# Design review: a minibinder against a bacterial Knr4/Smi1-like protein

The target is a bacterial Knr4/Smi1-like domain-containing protein.

Target sequence: MNYQQMFQSVKRQLSSAGARIVWEDCDAPLAERERRRFMENEALRLPDAWLEFFNELSGLAFIWRLIDPAGQSQLNGFFTFQDFRRFMENDTTDLLWCDWYEEDDIAEMKTHHILERFEGHDAYVTVKFKEDGSYDLFFVDGDLINHGGSKKLPRIPLTLRQYVEVVTGYWGVYSVRYHLHKQDFYVNPEKYIPELGELKALFPGFEPPTFNPFETQNPGT

Starting binder: MKMEEVLNEVASLMDEGKDPREVTRRIAKKFDLTQRQAYYAYRVEKFKFRFKDKAKVNEDIAEFSQDIVDKLTEEFKKELKKKKR

Backbone model:
Amino acid sequence: MNYQQMFQSVKRQLSSAGARIVWEDCDAPLAERERRRFMENEALRLPDAWLEFFNELSGLAFIWRLIDPAGQSQLNGFFTFQDFRRFMENDTTDLLWCDWYEEDDIAEMKTHHILERFEGHDAYVTVKFKEDGSYDLFFVDGDLINHGGSKKLPRIPLTLRQYVEVVTGYWGVYSVRYHLHKQDFYVNPEKYIPELGELKALFPGFEPPTFNPFETQNPGT
Amino acid sequence: MKMEEVLNEVASLMDEGKDPREVTRRIAKKFDLTQRQAYYAYRVEKFKFRFKDKAKVNEDIAEFSQDIVDKLTEEFKKELKKKKR
Repeated sequence: MNYQQMFQSVKRQLSSAGARIVWEDCDAPLAERERRRFMENEALRLPDAWLEFFNELSGLAFIWRLIDPAGQSQLNGFFTFQDFRRFMENDTTDLLWCDWYEEDDIAEMKTHHILERFEGHDAYVTVKFKEDGSYDLFFVDGDLINHGGSKKLPRIPLTLRQYVEVVTGYWGVYSVRYHLHKQDFYVNPEKYIPELGELKALFPGFEPPTFNPFETQNPGT
Repeated sequence: MKMEEVLNEVASLMDEGKDPREVTRRIAKKFDLTQRQAYYAYRVEKFKFRFKDKAKVNEDIAEFSQDIVDKLTEEFKKELKKKKR
């Protein structure tokens, strides 16, 4: 299943469940020639997995809401992946809001690229590319930088593909991203996701993902 | 009471093109707030700014954005009640 098919599957499930799609937008991918030009201009060569992602998606805003018939609860989810242009141009201004950030933290955060932005939470998932062609994903907000510094940001122990599979499996519910660094989350997600009990009650067909990166033997691959 | 005044000044600084660090610093100084309190005000107005044009022409976005503005404003109100550090 490609990335477009994953998001269309989530959209169908949400529509069948009665959720309202508040905003949906997806840009056409840039031609490979244009993507190569950006990579040369920004002096950044993306790993193949990221080229595949941007060849299939280049900007996705997909936001949904559900209010139960009794009006007693409201669920939201979003996928707000940056398009390739914005990803490569890498405006980190919003990550650096505090005037007492150390110079090392400022420099570090400028090496992060924003993969996803979370509306209403002022939080992000970012990627840092390494010289050996590997990469790490992080969950970021200003409080984490302010209190723990850029070197203590939660690392998400997932590949890009695995990240997308997990968050689509939770239909884009925000609180999932905040806990993806925690080993216990993958065993006991109900402990961390207040929305999960409500999701199961409102959507009897909802089945949370069972993927566990700490049990799948992921050393070096 | 002073919440509306703070938010109006944040919006003004954003309209001038000031970056988040400069907005936060100036707001904290002008209104005698912590950096965190000023940042929470910035979050409200940043979100309004992000959606202002789309909300004018799309009622679903307008409703969604208003719900988020209300949530962020309530968080700012709560943060304002905390003691300075």

All structures and binding effects described here are computed predictions, and none comes from a laboratory measurement.

Design 1. The edit is Y39K, in the binder's third helix, where the tyrosine packs on target W97 and hydrogen-bonds to target D122. As a result of Y39K, predicted affinity holds. The lysine still lies against W97 and forms a salt bridge with D122, so its hydrocarbon stem and charged tip seem to cover both of the tyrosine's jobs. The starting binder remains the parent, the best design so far and the base for the next edit.

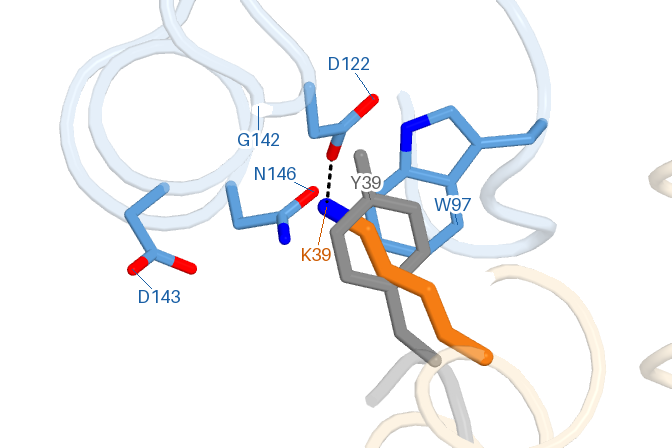
Y39K near target W97, D122 and G142, with the old side chain in gray, the new one in orange and target residues in blue. The close-ups each come from a single predicted structure, whose polar contacts are dashed; the discussion ignores those that don't recur across predictions.

Design 2. F51Y adds a hydroxyl to a third-helix ring that packs on target W23. The variant is predicted to bind about as well as the parent. Its pose is too uncertain to show what the tyrosine touches, and the edit is not kept.

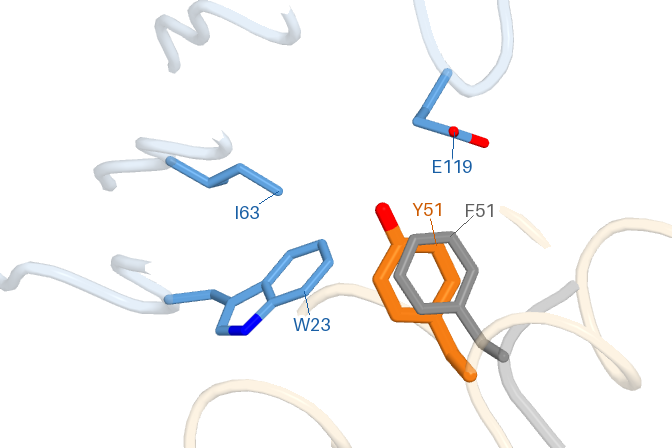
F51Y with target W23, I63 and E119.

Design 3. R21P replaces an arginine in the binder's second helix that lies against target L96, W97 and C98 and hydrogen-bonds to the C98 backbone. For the R21P variant, binding probably persists unchanged. No reliable pose emerges, so it is unclear why a proline, which cannot reach as far and often strains a helix, is tolerated. The parent keeps R21.

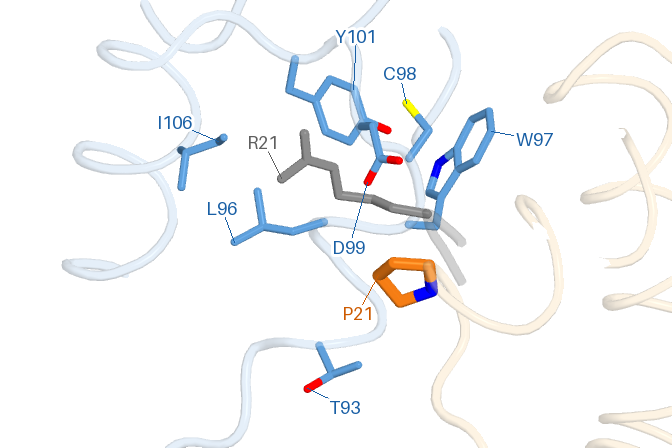
R21P beside target L96, W97, C98 and D99.

Design 4. P20E/R36Y changes a second-helix proline that rests on target T93 and W97, and a third-helix arginine that forms a salt bridge with target D143. The variant behaves as a weaker binder in the prediction and is dropped. The new contacts are uncertain. The pair removes a positive charge and adds a negative one near acidic target residues, a plausible cost that cannot be assigned to either edit alone.

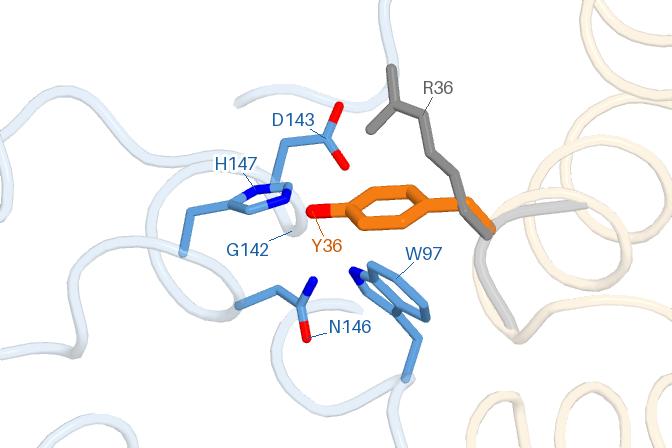
R36Y near target D143, N146 and H147, with the variant laid onto the earlier design's pose.

Design 5. Q35E/Y39V alters the third helix, where Q35 packs on target W100 and Y39 touches target W97 and D122. As a result of the pair, predicted affinity decreases, and the parent stands. There is no dependable pose to inspect. Valine is short and cannot hydrogen-bond to D122, while glutamate brings negative charge near target D99, so either could be responsible.

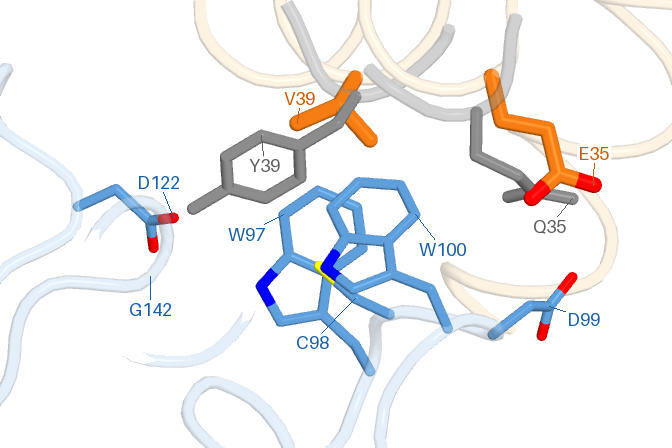
Q35E/Y39V with target W97, D99, W100 and D122.

Design 6. Y40M/F64T replaces a third-helix tyrosine that only grazes target D143 and a fourth-helix phenylalanine that packs on target V22, I63 and R65. This variant is expected to bind more loosely than the parent and is set aside. Its placement is unresolved. A small polar threonine would probably leave that patch of target strands poorly covered, although Y40M may also contribute.

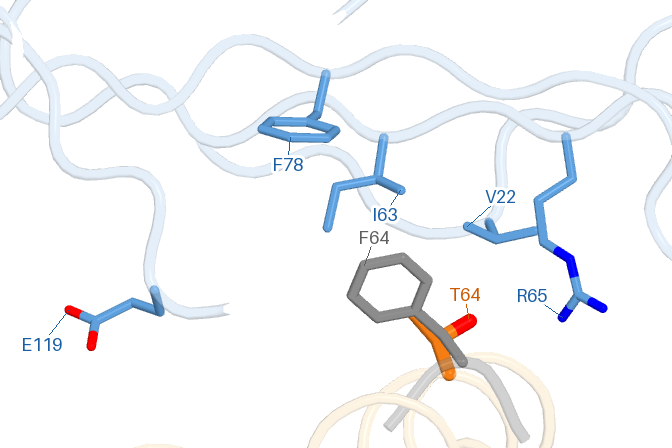
F64T opposite target V22, I63 and R65.

Design 7. R36A/D67Y changes two charged binder residues: R36 pairs with target D143, and D67, in the fourth helix, pairs with target R65. For this variant, binding probably deteriorates, so neither edit is kept. The model cannot place it with confidence, but neither replacement can form a salt bridge. Lost charge pairing is the likely reason, with the share of each site unknown.

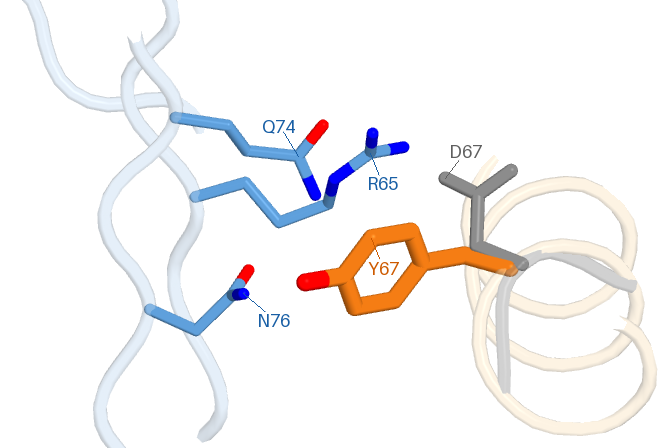
D67Y near target R65, Q74 and N76, with the variant laid onto the earlier design's pose.

Design 8. L72T changes a fourth-helix leucine that just brushes target G120. The variant behaves as the parent's equal in the prediction. The threonine makes no consistent target contact, and binder R43 stops packing on target D122. Position 72 appears to contribute little direct contact, and the parent is unchanged.

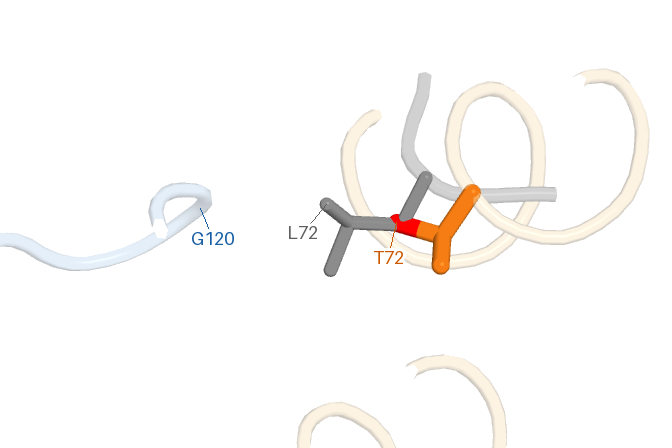
L72T near target G120.

Design 9. R50H replaces a third-helix arginine that packs on target E119 and forms a salt bridge with it. As a result of R50H, predicted affinity stays about level. Histidine keeps the packing without the salt bridge, which suggests that this charge pair is dispensable in the starting binder. R50 stays.

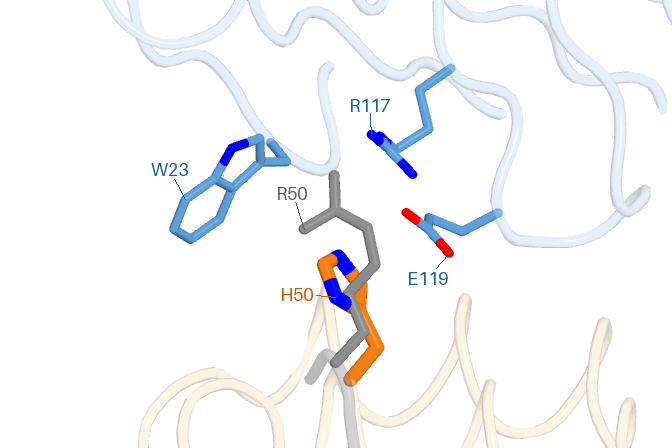
R50H with target W23, R117 and E119.

Design 10. Y39K/F64Y revisits the binder tyrosine that touches target W97 and D122, and the phenylalanine lying on target V22, I63 and R65. The variant is predicted to bind more tightly and becomes the parent. K39 packs on W97, pairs with D122 and hydrogen-bonds to the backbone of target G142, while Y64 keeps the old ring's contacts. Y39K alone was neutral, so the gain probably comes from F64Y or from the combination. Tyrosine may suit a patch that is partly nonpolar and partly charged, though no hydrogen bond from its hydroxyl appears.

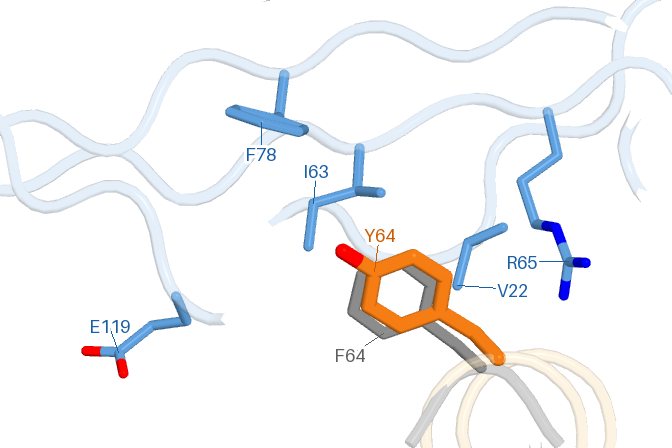
F64Y with target V22, I63, R65 and F78.

Design 11. I61F changes a fourth-helix isoleucine that packs on target W23. For the I61F variant, binding probably improves, and the edit is carried forward. The phenylalanine also packs on W23, and binder N58 gains a hydrogen bond to the backbone of target V22. The broader ring may fit the tryptophan better and help settle the neighboring binder loop against the target strand.

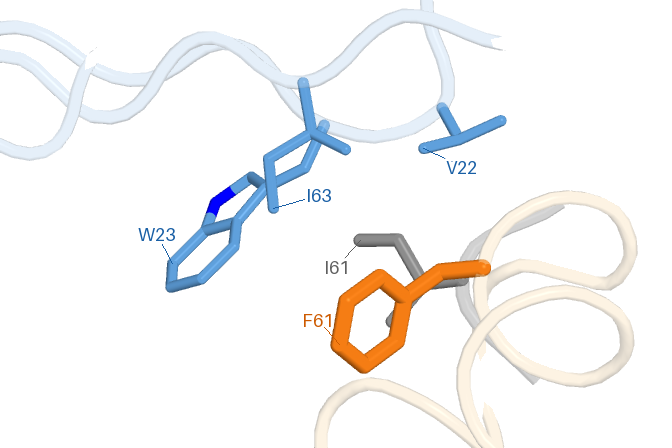
I61F with target V22, W23 and I63.

Design 12. P20A replaces the second-helix proline, which in this parent packs on target T93. The variant behaves as an improved binder in the prediction and is the new parent. Alanine only lightly touches target T93, D94 and W97. Elsewhere, binder Y42 gains a hydrogen bond to D94 and binder R43 a salt bridge with target D122, while binder R21 and Q35 lose their packing on target L96 and W100, respectively. The benefit seems indirect, perhaps because alanine lets the helices seat differently.

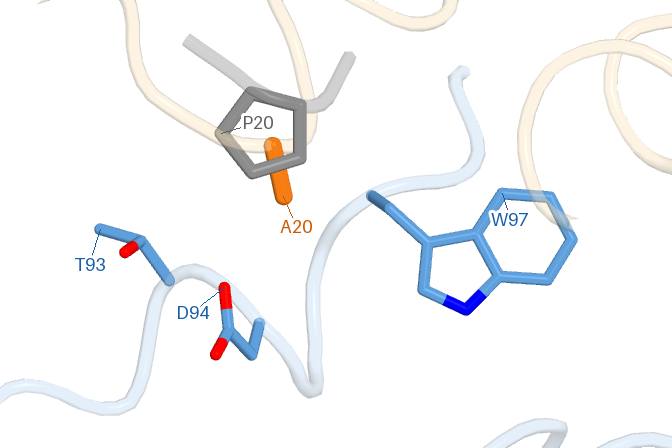
P20A beside target T93, D94 and W97.

Design 13. Y42F removes the hydroxyl from the third-helix tyrosine that hydrogen-bonds to target D94. As a result of Y42F, predicted affinity decreases. Phenylalanine hardly reaches D94, and binder R43 loses its salt bridge with target D122. A wholly nonpolar ring appears to be a poor neighbor for this aspartate, and the edit is discarded.

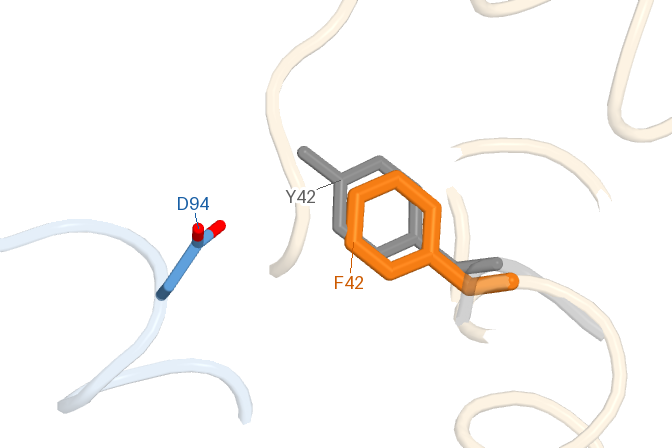
Y42F near target D94.

Design 14. In Q35E/R36M, the binder glutamine being replaced now packs on target D99 and hydrogen-bonds to its side chain and backbone, and the arginine pairs with target D143. The variant is predicted to bind far more loosely, and the parent stands. E35 only skims target W97 and D99, M36 packs on target N146 and H147 instead, and binder Y42 loses its bond to target D94. Glutamate cannot donate glutamine's hydrogen bonds and probably repels D99, while methionine offers D143 no charge. Their separate costs are unknown.

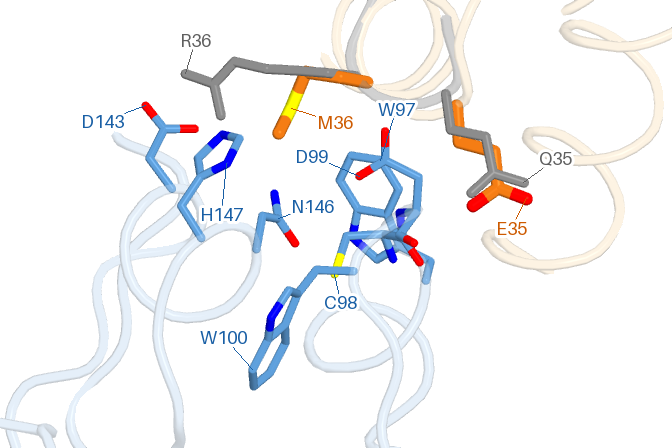
Q35E/R36M with target D99, D143, N146 and H147.

Design 15. F51H changes the third-helix ring that now packs on both W23 and E119 of the target. For the F51H variant, binding probably improves, and it becomes the parent. Histidine keeps the E119 contact but leaves W23, against which binder N58 now packs. Binder F61 reaches target I63, and binder K46 no longer sits close to the like-charged target R117. A smaller polar ring may suit the glutamate and leave room for these adjustments, whereas the bulkier tyrosine brought no gain in the starting binder.

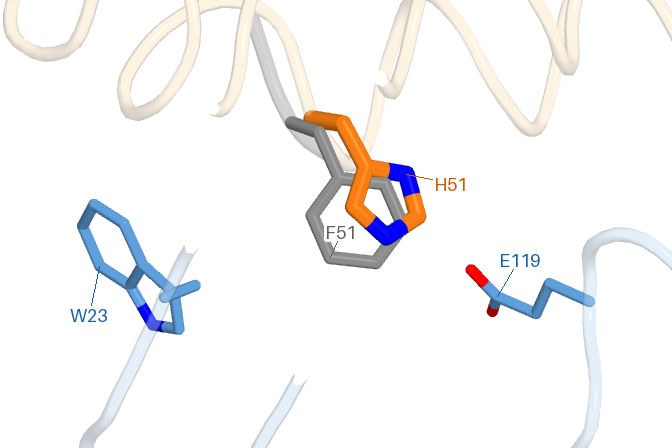
F51H with target W23 and E119.

Design 16. Y42H/L72I replaces the binder tyrosine bonded to target D94 and the leucine that grazes target E119 and G120. The variant behaves as a stronger binder in the prediction, and both edits are carried forward. H42 has no lasting target contact, and I72 only brushes G120. Binder R21 gains packing on target D99, and binder H51 and K71 gain hydrogen bonds to target E119 and H121, respectively. Binder R43 loses its salt bridge with target D122, and binder R50 its packing on E119. The edited residues' own contacts do not explain the gain, but the tyrosine's bond to D94 is evidently not essential.

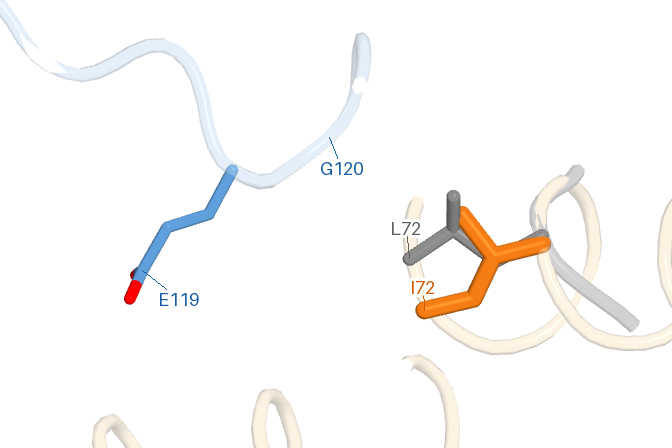
L72I near target E119 and G120.

Design 17. K39M/R50Y replaces two positive binder residues. K39 touches target W97, D122 and the G142 backbone, while R50 now forms salt bridges with target D94 and E119 and sits near target R117. As a result of the pair, predicted affinity falls sharply, and the parent is retained. M39 keeps only the W97 packing, and Y50 scarcely meets either acid. Among other shifts, binder K46 loses its packing on D94 and binder H51 its hydrogen bond to E119. Losing polar contacts at both sites is the likely cause. R50H was tolerated in an earlier parent, so the loss cannot simply be assigned to the charge at position 50.

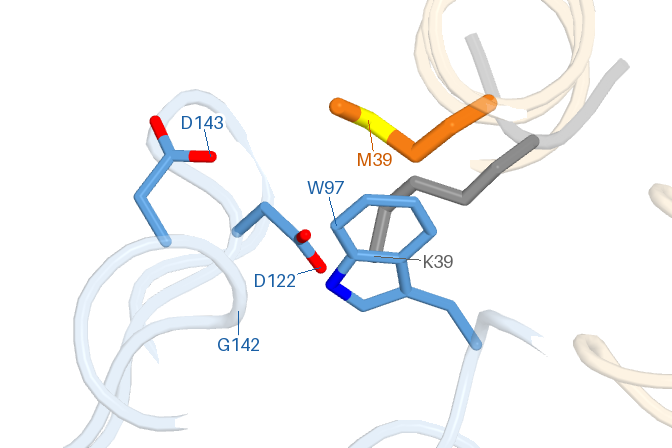
K39M with target W97, D122, G142 and D143.

Design 18. K39E reverses the charge of the binder lysine that lies on target W97 and bonds to target D122 and G142. The variant is predicted to bind far more loosely and is not kept. Glutamate loses those contacts and only grazes target N146, while binder R21 loses its packing on target D99 and binder Q35 its hydrogen bonds to that residue. Repulsion from target D122 and D143 probably displaces this part of the binder.

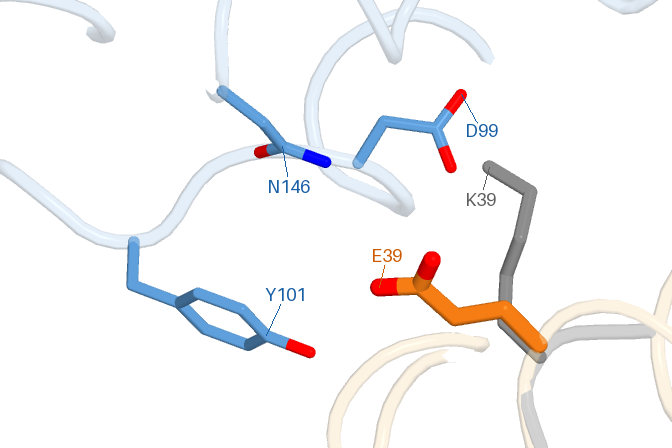
K39E with target D99, Y101 and N146, with the old binder laid onto the new pose.

The best design overall is design 16, which carries P20A/Y39K/Y42H/F51H/I61F/F64Y/L72I. It is predicted to bind far better than the starting binder, and its interface is modelled with confidence.

Final binder: MKMEEVLNEVASLMDEGKDAREVTRRIAKKFDLTQRQAKYAHRVEKFKFRHKDKAKVNEDFAEYSQDIVDKITEEFKKELKKKKR

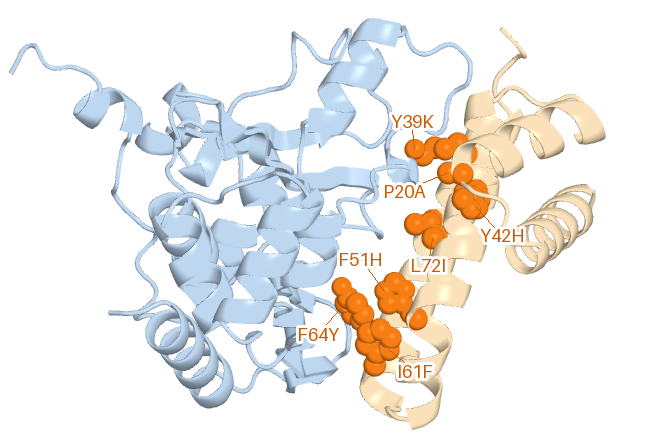
The whole final complex, with the target in pale blue, the binder in pale orange and side chains that differ from the start as orange spheres.

The predictions favor positive charges and hydrogen-bond donors facing the target's acidic residues. Binder position 39 has the clearest requirement: a side chain long enough to lie on target W97 and able to bond to D122, as lysine and tyrosine are. Around it, binder R21, R25 and Q35 engage target D99, R36 pairs with D143, and K46 and R50 meet D94. Small alanine is favored over proline at binder position 20, and histidine over phenylalanine at 51, beside target E119.

On the target's strands, the predictions favor aromatic rings at binder positions 61 and 64, together covering target V22, W23, I63 and R65. Acidic residues fit here, with binder D60 and E63 facing target R20 and binder D67 facing R65, although none was tested alone.

The predictions disfavor glutamate at binder position 39 and phenylalanine at 42. Glutamate at 35, loss of the arginine at 36 and a small side chain at 64 also look unfavorable, but that evidence comes only from paired edits.